Designing a minibinder for an immunity protein 35 domain

The target is an immunity protein 35 domain-containing protein from Streptomycetaceae.

Target sequence: MPIPAPNGDYAVTAMYSVADDAWYLELDLVADHRTVVMAIVPDEDPAREPTVCFNPAARHSDIPYEVLRWFMGRVEERIRTSRAWMRLRPELVEVVEVVEVVHRLRQEYWGAIDDDEFPRVLAEVRTVVAEADLPVVLAAAFGRNPDGTIADDVPDRGEGRPVPSSC

Starting binder sequence: SLKENFKTIAAYLKEIKALAKAGDFDAAQKVAEEFIKWLRSQGYKGAEITLIKEGDNIFIIFNFDDRQ

Predicted structure:
Amino acid sequence: MPIPAPNGDYAVTAMYSVADDAWYLELDLVADHRTVVMAIVPDEDPAREPTVCFNPAARHSDIPYEVLRWFMGRVEERIRTSRAWMRLRPELVEVVEVVEVVHRLRQEYWGAIDDDEFPRVLAEVRTVVAEADLPVVLAAAFGRNPDGTIADDVPDRGEGRPVPSSC
Amino acid sequence: SLKENFKTIAAYLKEIKALAKAGDFDAAQKVAEEFIKWLRSQGYKGAEITLIKEGDNIFIIFNFDDRQ
Repeated sequence: MPIPAPNGDYAVTAMYSVADDAWYLELDLVADHRTVVMAIVPDEDPAREPTVCFNPAARHSDIPYEVLRWFMGRVEERIRTSRAWMRLRPELVEVVEVVEVVHRLRQEYWGAIDDDEFPRVLAEVRTVVAEADLPVVLAAAFGRNPDGTIADDVPDRGEGRPVPSSC
Repeated sequence: SLKENFKTIAAYLKEIKALAKAGDFDAAQKVAEEFIKWLRSQGYKGAEITLIKEGDNIFIIFNFDDRQ
């Protein structure tokens, strides 16, 4: 199910390409059934850069700035979670995959978890994830710290950045 | 609950990915249909899984659909 943009004329579809090992995020003009922007976010090869292709069908399209800004926020979130995903210890891969998929299957639209919904999501994740592993799992599944704030784009430097306390 | 359903969800996801990786679209789609039926029986009423094949590429979409 596409995720409608705020103005309703556009929507985003997130698809995972198994052959390309990447997320494909399409910004579609709903009335025309036409993709106007395609973002590709790799999740297995850390040396491969995310890319954005405007107007893949070579048909001119003016995109409202706020729609494009909103779309790029979705792309940035995917980049952040895919980077965290690529750094997962092998024993956490299965639980992150299950947690992320369950969230998608319960959302009416694919999007970021609202701040007022996050405590409920966190409580569910705690039933299958040890407390010590919560920061890594939440960052890879949702791009969030245990306190609900956005996980930084450098969560795994090893220095100079405190791990949020959940206890 | 997620805890009760965890192992079953993980097993379905693993099988669908493995079949898609092998290029077996028809088998992957069949397992995805079984998974959707099971998910709906467990309370994920709007669960939707779509597989799309374009050339050698198999795409997986996990969605929620509250329409009939």

Every structure and binding effect described here is a computational prediction, not a measurement.

1. Q: The starting binder serves as the working design. How do the mutations F6K, A20L and R67I together affect its predicted affinity?

A: Predicted affinity drops sharply. In the binder's first helix, Phe6 rests against the target's Glu94, Val95, Val98 and Val128. Lys6 keeps the valines but loses Glu94, and a charge among those hydrophobic side chains is probably costly. Leu20 meets target Val18 as alanine does, and loop position 67 has no stable contact either way.

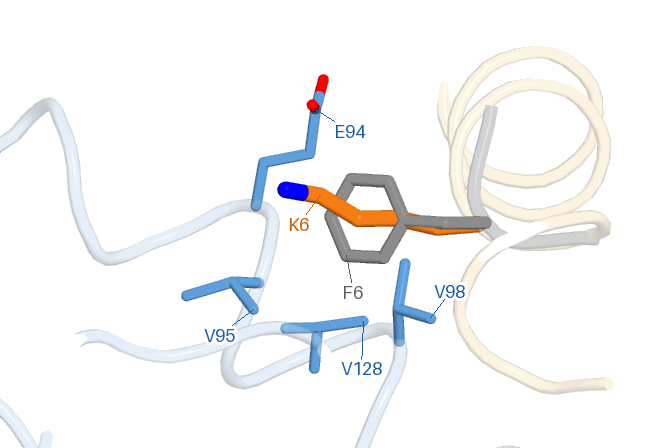
F6K beside target Glu94, Val95, Val98 and Val128, with the old side chain gray, the new one orange and target residues blue. Dashes in these pictures mark polar contacts in a single prediction; the text counts only contacts that most of the models share.

2. Q: True or false: combining A47G, I49V and I60F strengthens predicted binding.

A: False; predicted binding gets much weaker. Shrinking positions 47 and 49 in the binder's first strand leaves little contact there with target Leu105. In the second strand, Phe60 preserves the backbone hydrogen bond to target Tyr16 and the contact with Val18, but binder Phe62 loses target Arg104 and Leu105. Poorer coverage of Leu105 may be responsible.

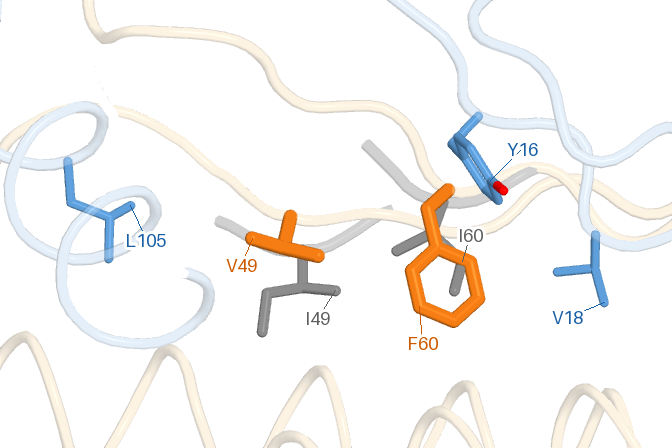
I60F and I49V with target Tyr16, Val18 and Leu105.

3. Q: Is the variant with A47I, I49A, I52L and D56P predicted to bind better than the working design, worse, or the same?

A: Much worse, by prediction. Ile47 still lies against target Leu105, and loop residue Pro56 still only grazes Ala19, while positions 49 and 52 lose faint contacts with Leu105 and Met15. Binder Phe62 leaves target Val101, Arg104 and Leu105, suggesting that reshaping the first strand unsettles the second.

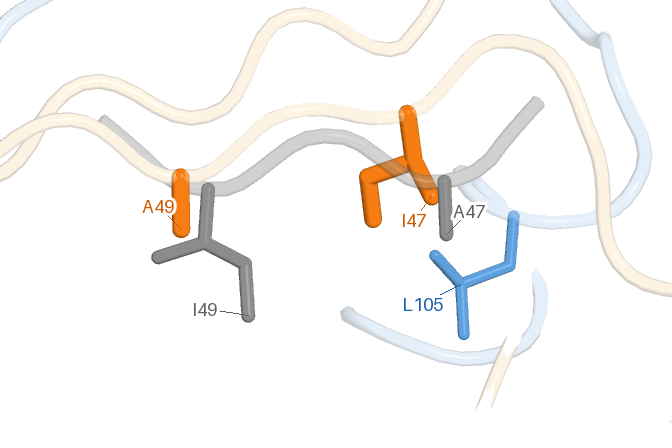
A47I and I49A near target Leu105.

4. Q: Do F6T, L13E, F59M and F64W push predicted affinity up or down?

A: Far down, in a shifted model of the complex. Thr6 retains only target Val98. Binder Leu13 covers target Glu97, Val98 and Val101, whereas Glu13 trades that packing for a likely repulsion from Glu97. On the second strand, Met59 keeps its predecessor's contacts and adds target Tyr16, while position 64 moves from Leu105, Arg106 and Gln107 to Ala14 and Arg104.

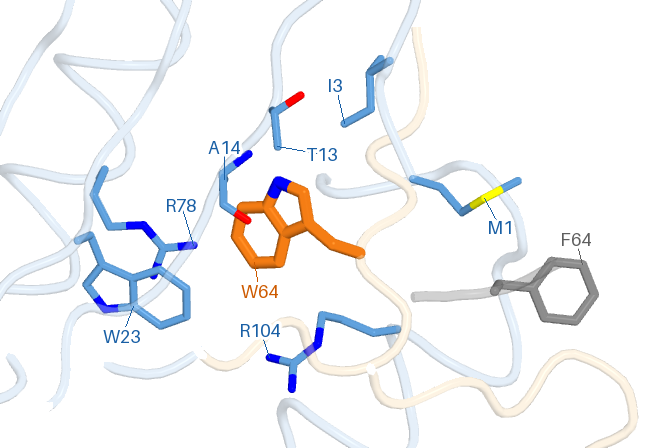
F64W, with the old binder overlaid on the new pose, near target residues including Ala14, Trp23 and Arg104.

5. Q: Which describes the variant with Y44R, I61L and R67L: a stronger predicted binder than the working design, or a weaker one?

A: A weaker one, by prediction. Binder loop residue Tyr44 lies against target Val102 and Arg106. Arg44 keeps Val102 and forms a salt bridge with Glu124 but loses Arg106, so an aromatic ring may suit this spot better. Leu61 maintains contact with target Met15, and position 67 still has no stable partner.

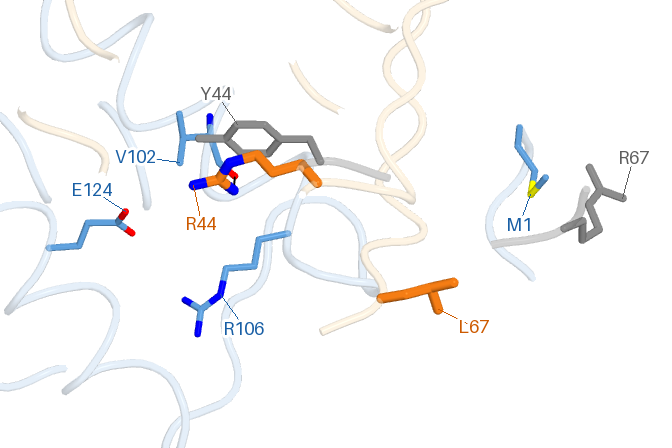
Y44R and R67L with target Met1, Val102, Arg106 and Glu124.

6. Q: Would a variant with L2H, K17R and D56Y be expected to outcompete the working design?

A: No, it is predicted to lose badly. Leu2, at the start of the binder's first helix, sits against target Glu124 and Val128; the more polar His2 leaves both and merely brushes Arg106. That loss seems the likeliest cause, since Arg17 preserves the salt bridge to target Glu97 and position 56 remains marginal.

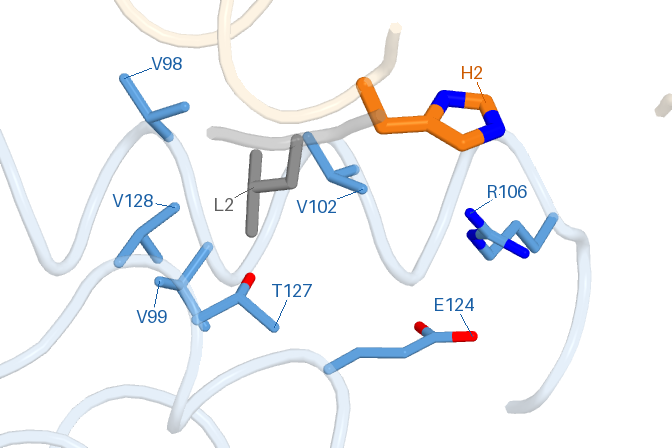
L2H near target Val102, Arg106, Glu124 and Val128.

7. Q: Evaluate the effect of L39R, N57E, D65E and D66E on predicted affinity.

A: Predicted affinity decreases. Leu39, in the binder's second helix, presses on target Leu105, which the charged Arg39 hardly reaches. Glu57 retains the hydrogen bond to target Ser17. In the binder's tail, position 65 loses a faint contact with target Met1, and position 66 no longer sits near the like charge of Glu108. Any relief there is apparently outweighed.

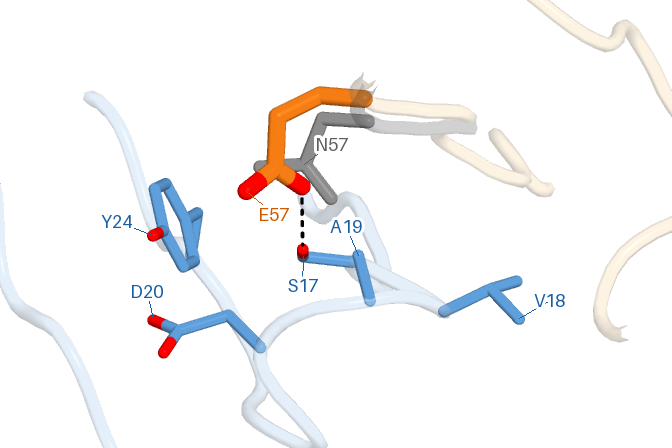
N57E beside target Ser17, Ala19 and Tyr24.

8. Q: True or false: combining F62W, N63L and D65I strengthens predicted binding.

A: False; predicted binding gets weaker. Binder Phe62 spans target Val101, Arg104 and Leu105, but here Trp62 only skims Arg104. Leu63 still touches target Met1 but lacks a polar side chain and loses asparagine's hydrogen bond to its backbone. Ile65 has no stable partner. Binder Leu39 and Ala47 also leave target Leu105, and no single mutation can be blamed.

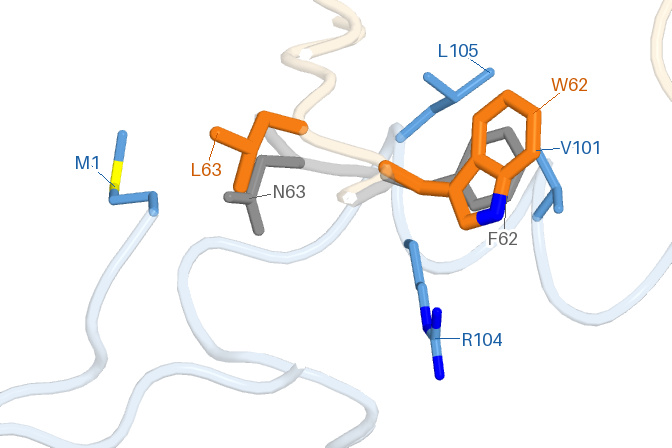
F62W and N63L with target Met1, Val101, Arg104 and Leu105.

9. Q: Is the variant with L13I, F62W and F64Y predicted to bind better than the working design, worse, or the same?

A: Better, by prediction, and it becomes the working design. Each position keeps its target partners: Ile13 has Glu97, Val98 and Val101; Trp62 has Val101, Arg104 and Leu105; Tyr64 has Leu105, Arg106 and Gln107. These conservative swaps may refine the fit, although the contacts do not explain the gain. Compared with variant 8, Trp62 appears to depend on the accompanying mutations.

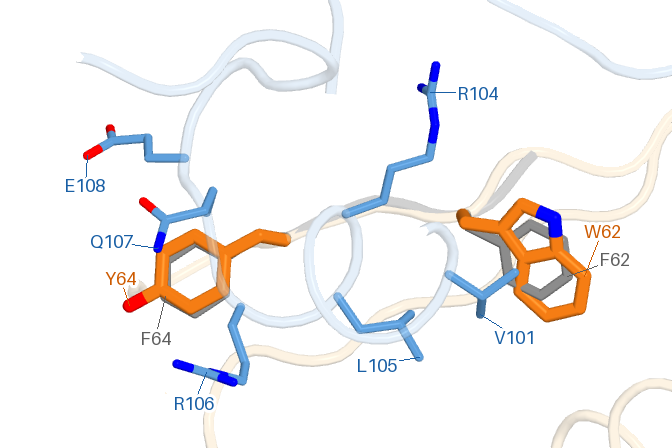
F64Y and F62W along target Val101 and Arg104 through Glu108.

10. Q: Do L2K, I13A, Y44F and N57F push predicted affinity up or down?

A: Far down, and the complex cannot be modelled reliably, so the new contacts are unknown. Chemically, the mutations put a charge where binder Leu2 meets target Val128, shorten the side chain covering Val98 and Val101, remove the hydroxyl from binder Tyr44, and eliminate the group that hydrogen-bonds to target Ser17. Any of these could contribute.

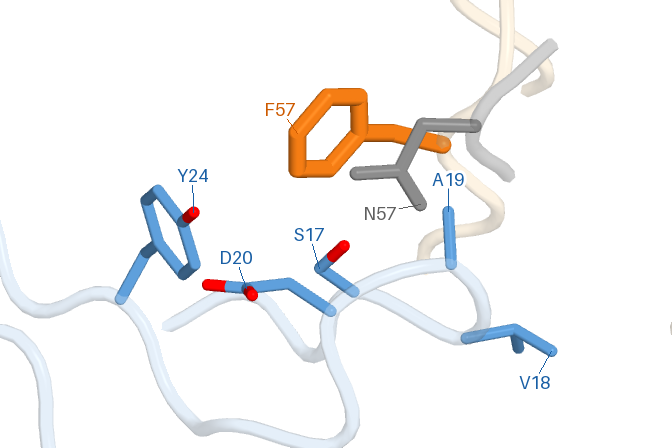
N57F with target Ser17, Ala19 and Tyr24.

11. Q: Which describes the variant with F35M, N57E, I60M and I61D: a stronger predicted binder than the working design, or a weaker one?

A: A much weaker predicted binder. Asp61 keeps target Met15 and adds a salt bridge to Arg104 and a hydrogen bond to Met1's backbone. Glu57 and Met60 preserve their hydrogen bonds, Met60 touches target Val18, and second-helix position 35 stays out of contact. However, binder Ile9, Tyr44 and Ala47 lose target Val102, Arg106 and Leu105, respectively. The new polar bonds apparently cannot compensate.

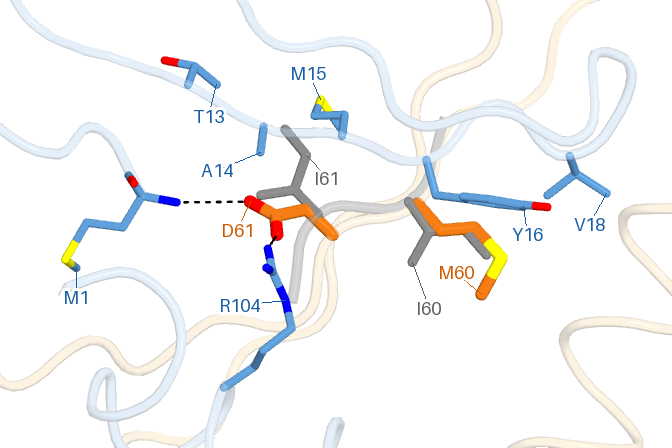
I61D and I60M with target Met1, Met15, Tyr16, Val18 and Arg104.

12. Q: Would a variant with L2F, A20E, I52V and D65N be expected to outcompete the working design?

A: No, it is predicted to lose heavily. Phe2 reaches further than leucine, adding target Val98, Val99 and Val102. But Glu20 places a charge against hydrophobic target Val18, positions 52 and 65 retreat from Met15 and Met1, and binder Asn57 loses its bond to Ser17. These changes may outweigh the ring's extra reach.

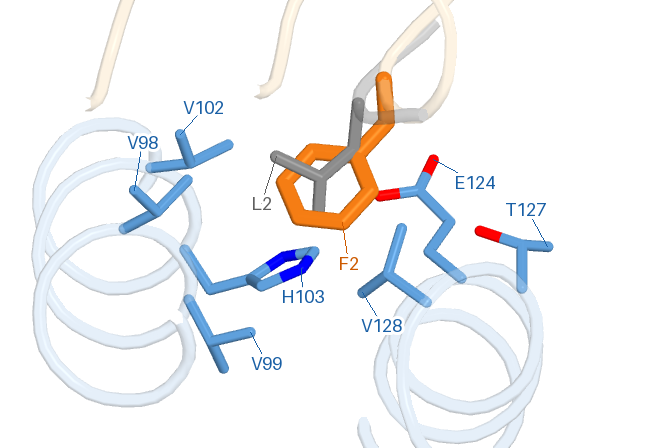
L2F among target Val98, Val99, Val102, Glu124 and Val128.

13. Q: Evaluate the effect of S41A, E48N, N63E and D66P on predicted affinity.

A: Predicted affinity increases, and all four mutations enter the working design. Pro66 settles against target Met1, where aspartate has no stable contact, and may stiffen the tail. Glu63 keeps the hydrogen bond to Met1's backbone, though not the packing. Second-helix position 41 stays off the target, and position 48 still only grazes Leu105. Binder Ile58 loses its backbone bond to target Val18, and the gain cannot be assigned to one mutation.

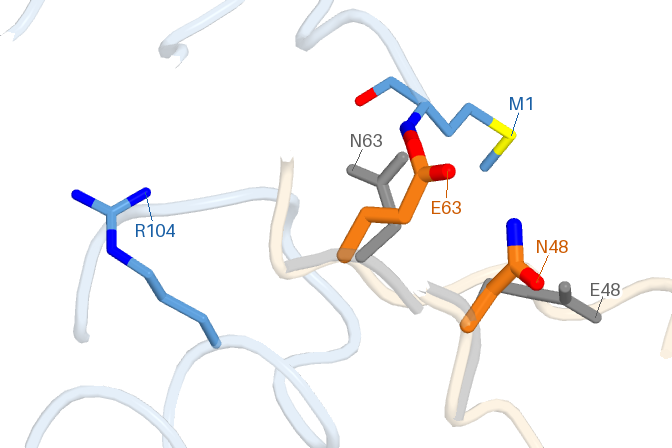
N63E and E48N with target Met1 and Arg104.

14. Q: True or false: combining A20L, I60F and W62F strengthens predicted binding.

A: False; predicted binding gets much weaker. Leu20 keeps target Val18, Phe60 adds packing on Tyr16, and Phe62 keeps Val101, gains Leu105 and trades packing on Arg104 for a backbone hydrogen bond. These contacts do not explain the drop. A20L and I60F also appear in variants 1 and 2, respectively, hinting that bulk near Val18 is unwelcome.

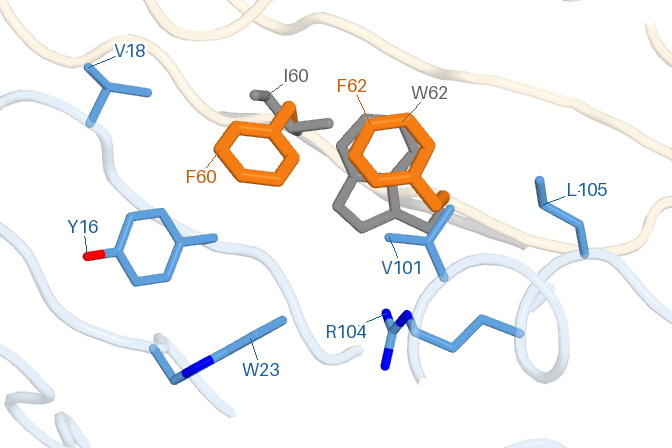
W62F and I60F with target Tyr16, Val18, Val101, Arg104 and Leu105.

15. Q: Is the variant with F35M, F59L and P66N predicted to bind better than the working design, worse, or the same?

A: About the same, by prediction, so it is not adopted. Leu59 covers target Met15, Ser17 and Tyr24 as phenylalanine does, suggesting that a ring is optional here. Met35 loses a faint contact with target Leu105 and Asn66 leaves Met1, while binder Asn57 gains a hydrogen bond to Tyr24. Proline at 66 seems dispensable in this combination.

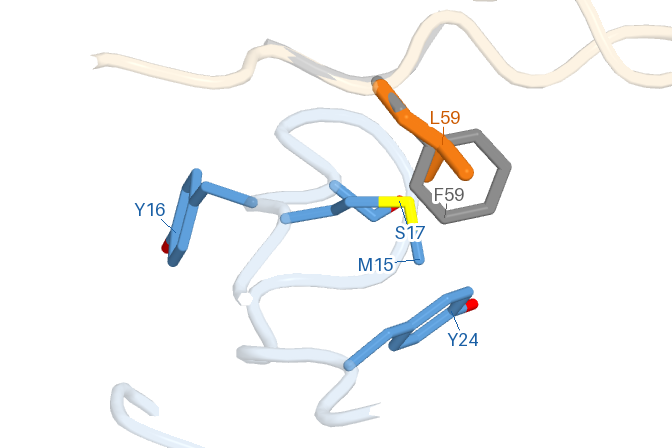
F59L against target Met15, Tyr16, Ser17 and Tyr24.

16. Q: Do N57S, I60E and D65S push predicted affinity up or down?

A: Far down, according to the prediction. The shorter Ser57 loses the hydrogen bond to target Ser17, and Ser65 lets go of Met1. Glu60 keeps the backbone bond to target Tyr16 but sets a charge against Val18, probably a poor match. Binder Lys21 gains a salt bridge to target Asp21, evidently without making up the difference.

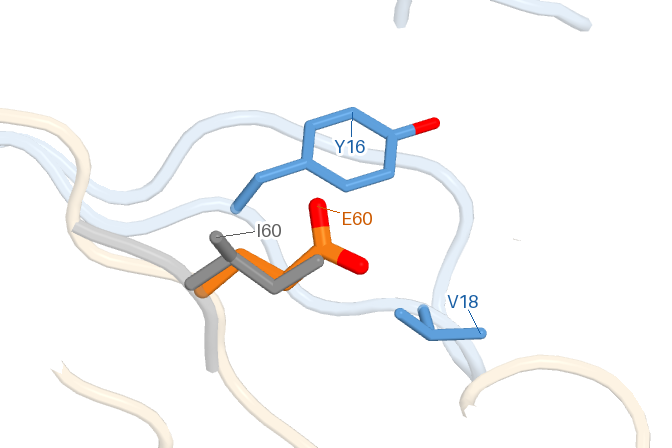
I60E beside target Tyr16 and Val18.

17. Q: Which describes the variant with K45P, E54K, I61K and R67N: a stronger predicted binder than the working design, or a weaker one?

A: Neither; it is predicted to bind about equally and is not adopted. First-strand Lys54 forms a salt bridge with target Glu26. Lys61 keeps target Met15 and adds Thr13, perhaps using the hydrocarbon part of its side chain. Loop positions 45 and 67 remain without stable contacts.

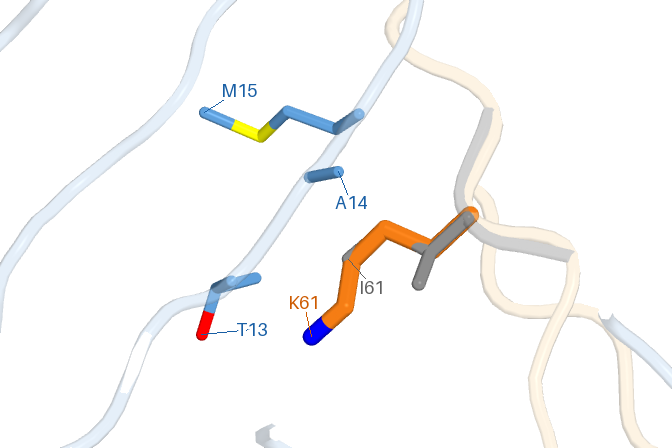
I61K with target Thr13, Ala14 and Met15.

The best design overall is variant 13, carrying L13I, S41A, E48N, F62W, N63E, F64Y and D66P. It is predicted to bind far better than the starting binder, with a confidently modelled interface.

Final binder sequence: SLKENFKTIAAYIKEIKALAKAGDFDAAQKVAEEFIKWLRAQGYKGANITLIKEGDNIFIIWEYDPRQ

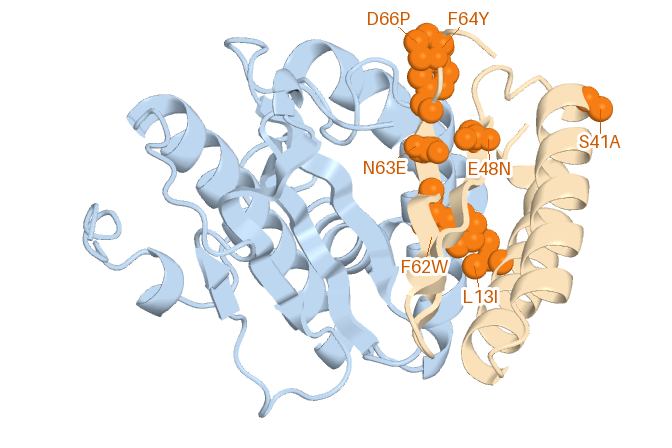
The final complex, with the target pale blue, the binder pale orange and the side chains that differ from the start as orange spheres.

What does this target want from a binder? Since mutations come in groups, preferences at single positions are inferences. Against the target's helices, the predictions favor hydrophobic binder residues: Leu2, Phe6, Ile9 and Ile13 over Val98, Val101, Val102 and Val128, with Lys17 pairing with target Glu97. They also favor binder Leu39 and Ala47 on target Leu105, and the aromatics Tyr44, Trp62 and Tyr64 around the stretch from Val101 to Glu108.

Along the target's strand, they favor a hydrogen-bonding side chain at binder position 57 for Ser17, phenylalanine or leucine at 59 over Met15 and Tyr24, and Ile60 by Val18, its backbone bonded to Tyr16. Binder position 61 can accept isoleucine or lysine, and a hydrogen-bond acceptor at 63 suits target Met1.

The predictions argue against charges at binder positions 2, 6, 13, 20, 39 and 60, added bulk at 20 and 60, and changes that pull the binder off target Leu105. Extra salt bridges are no substitute for the modelled hydrophobic fit.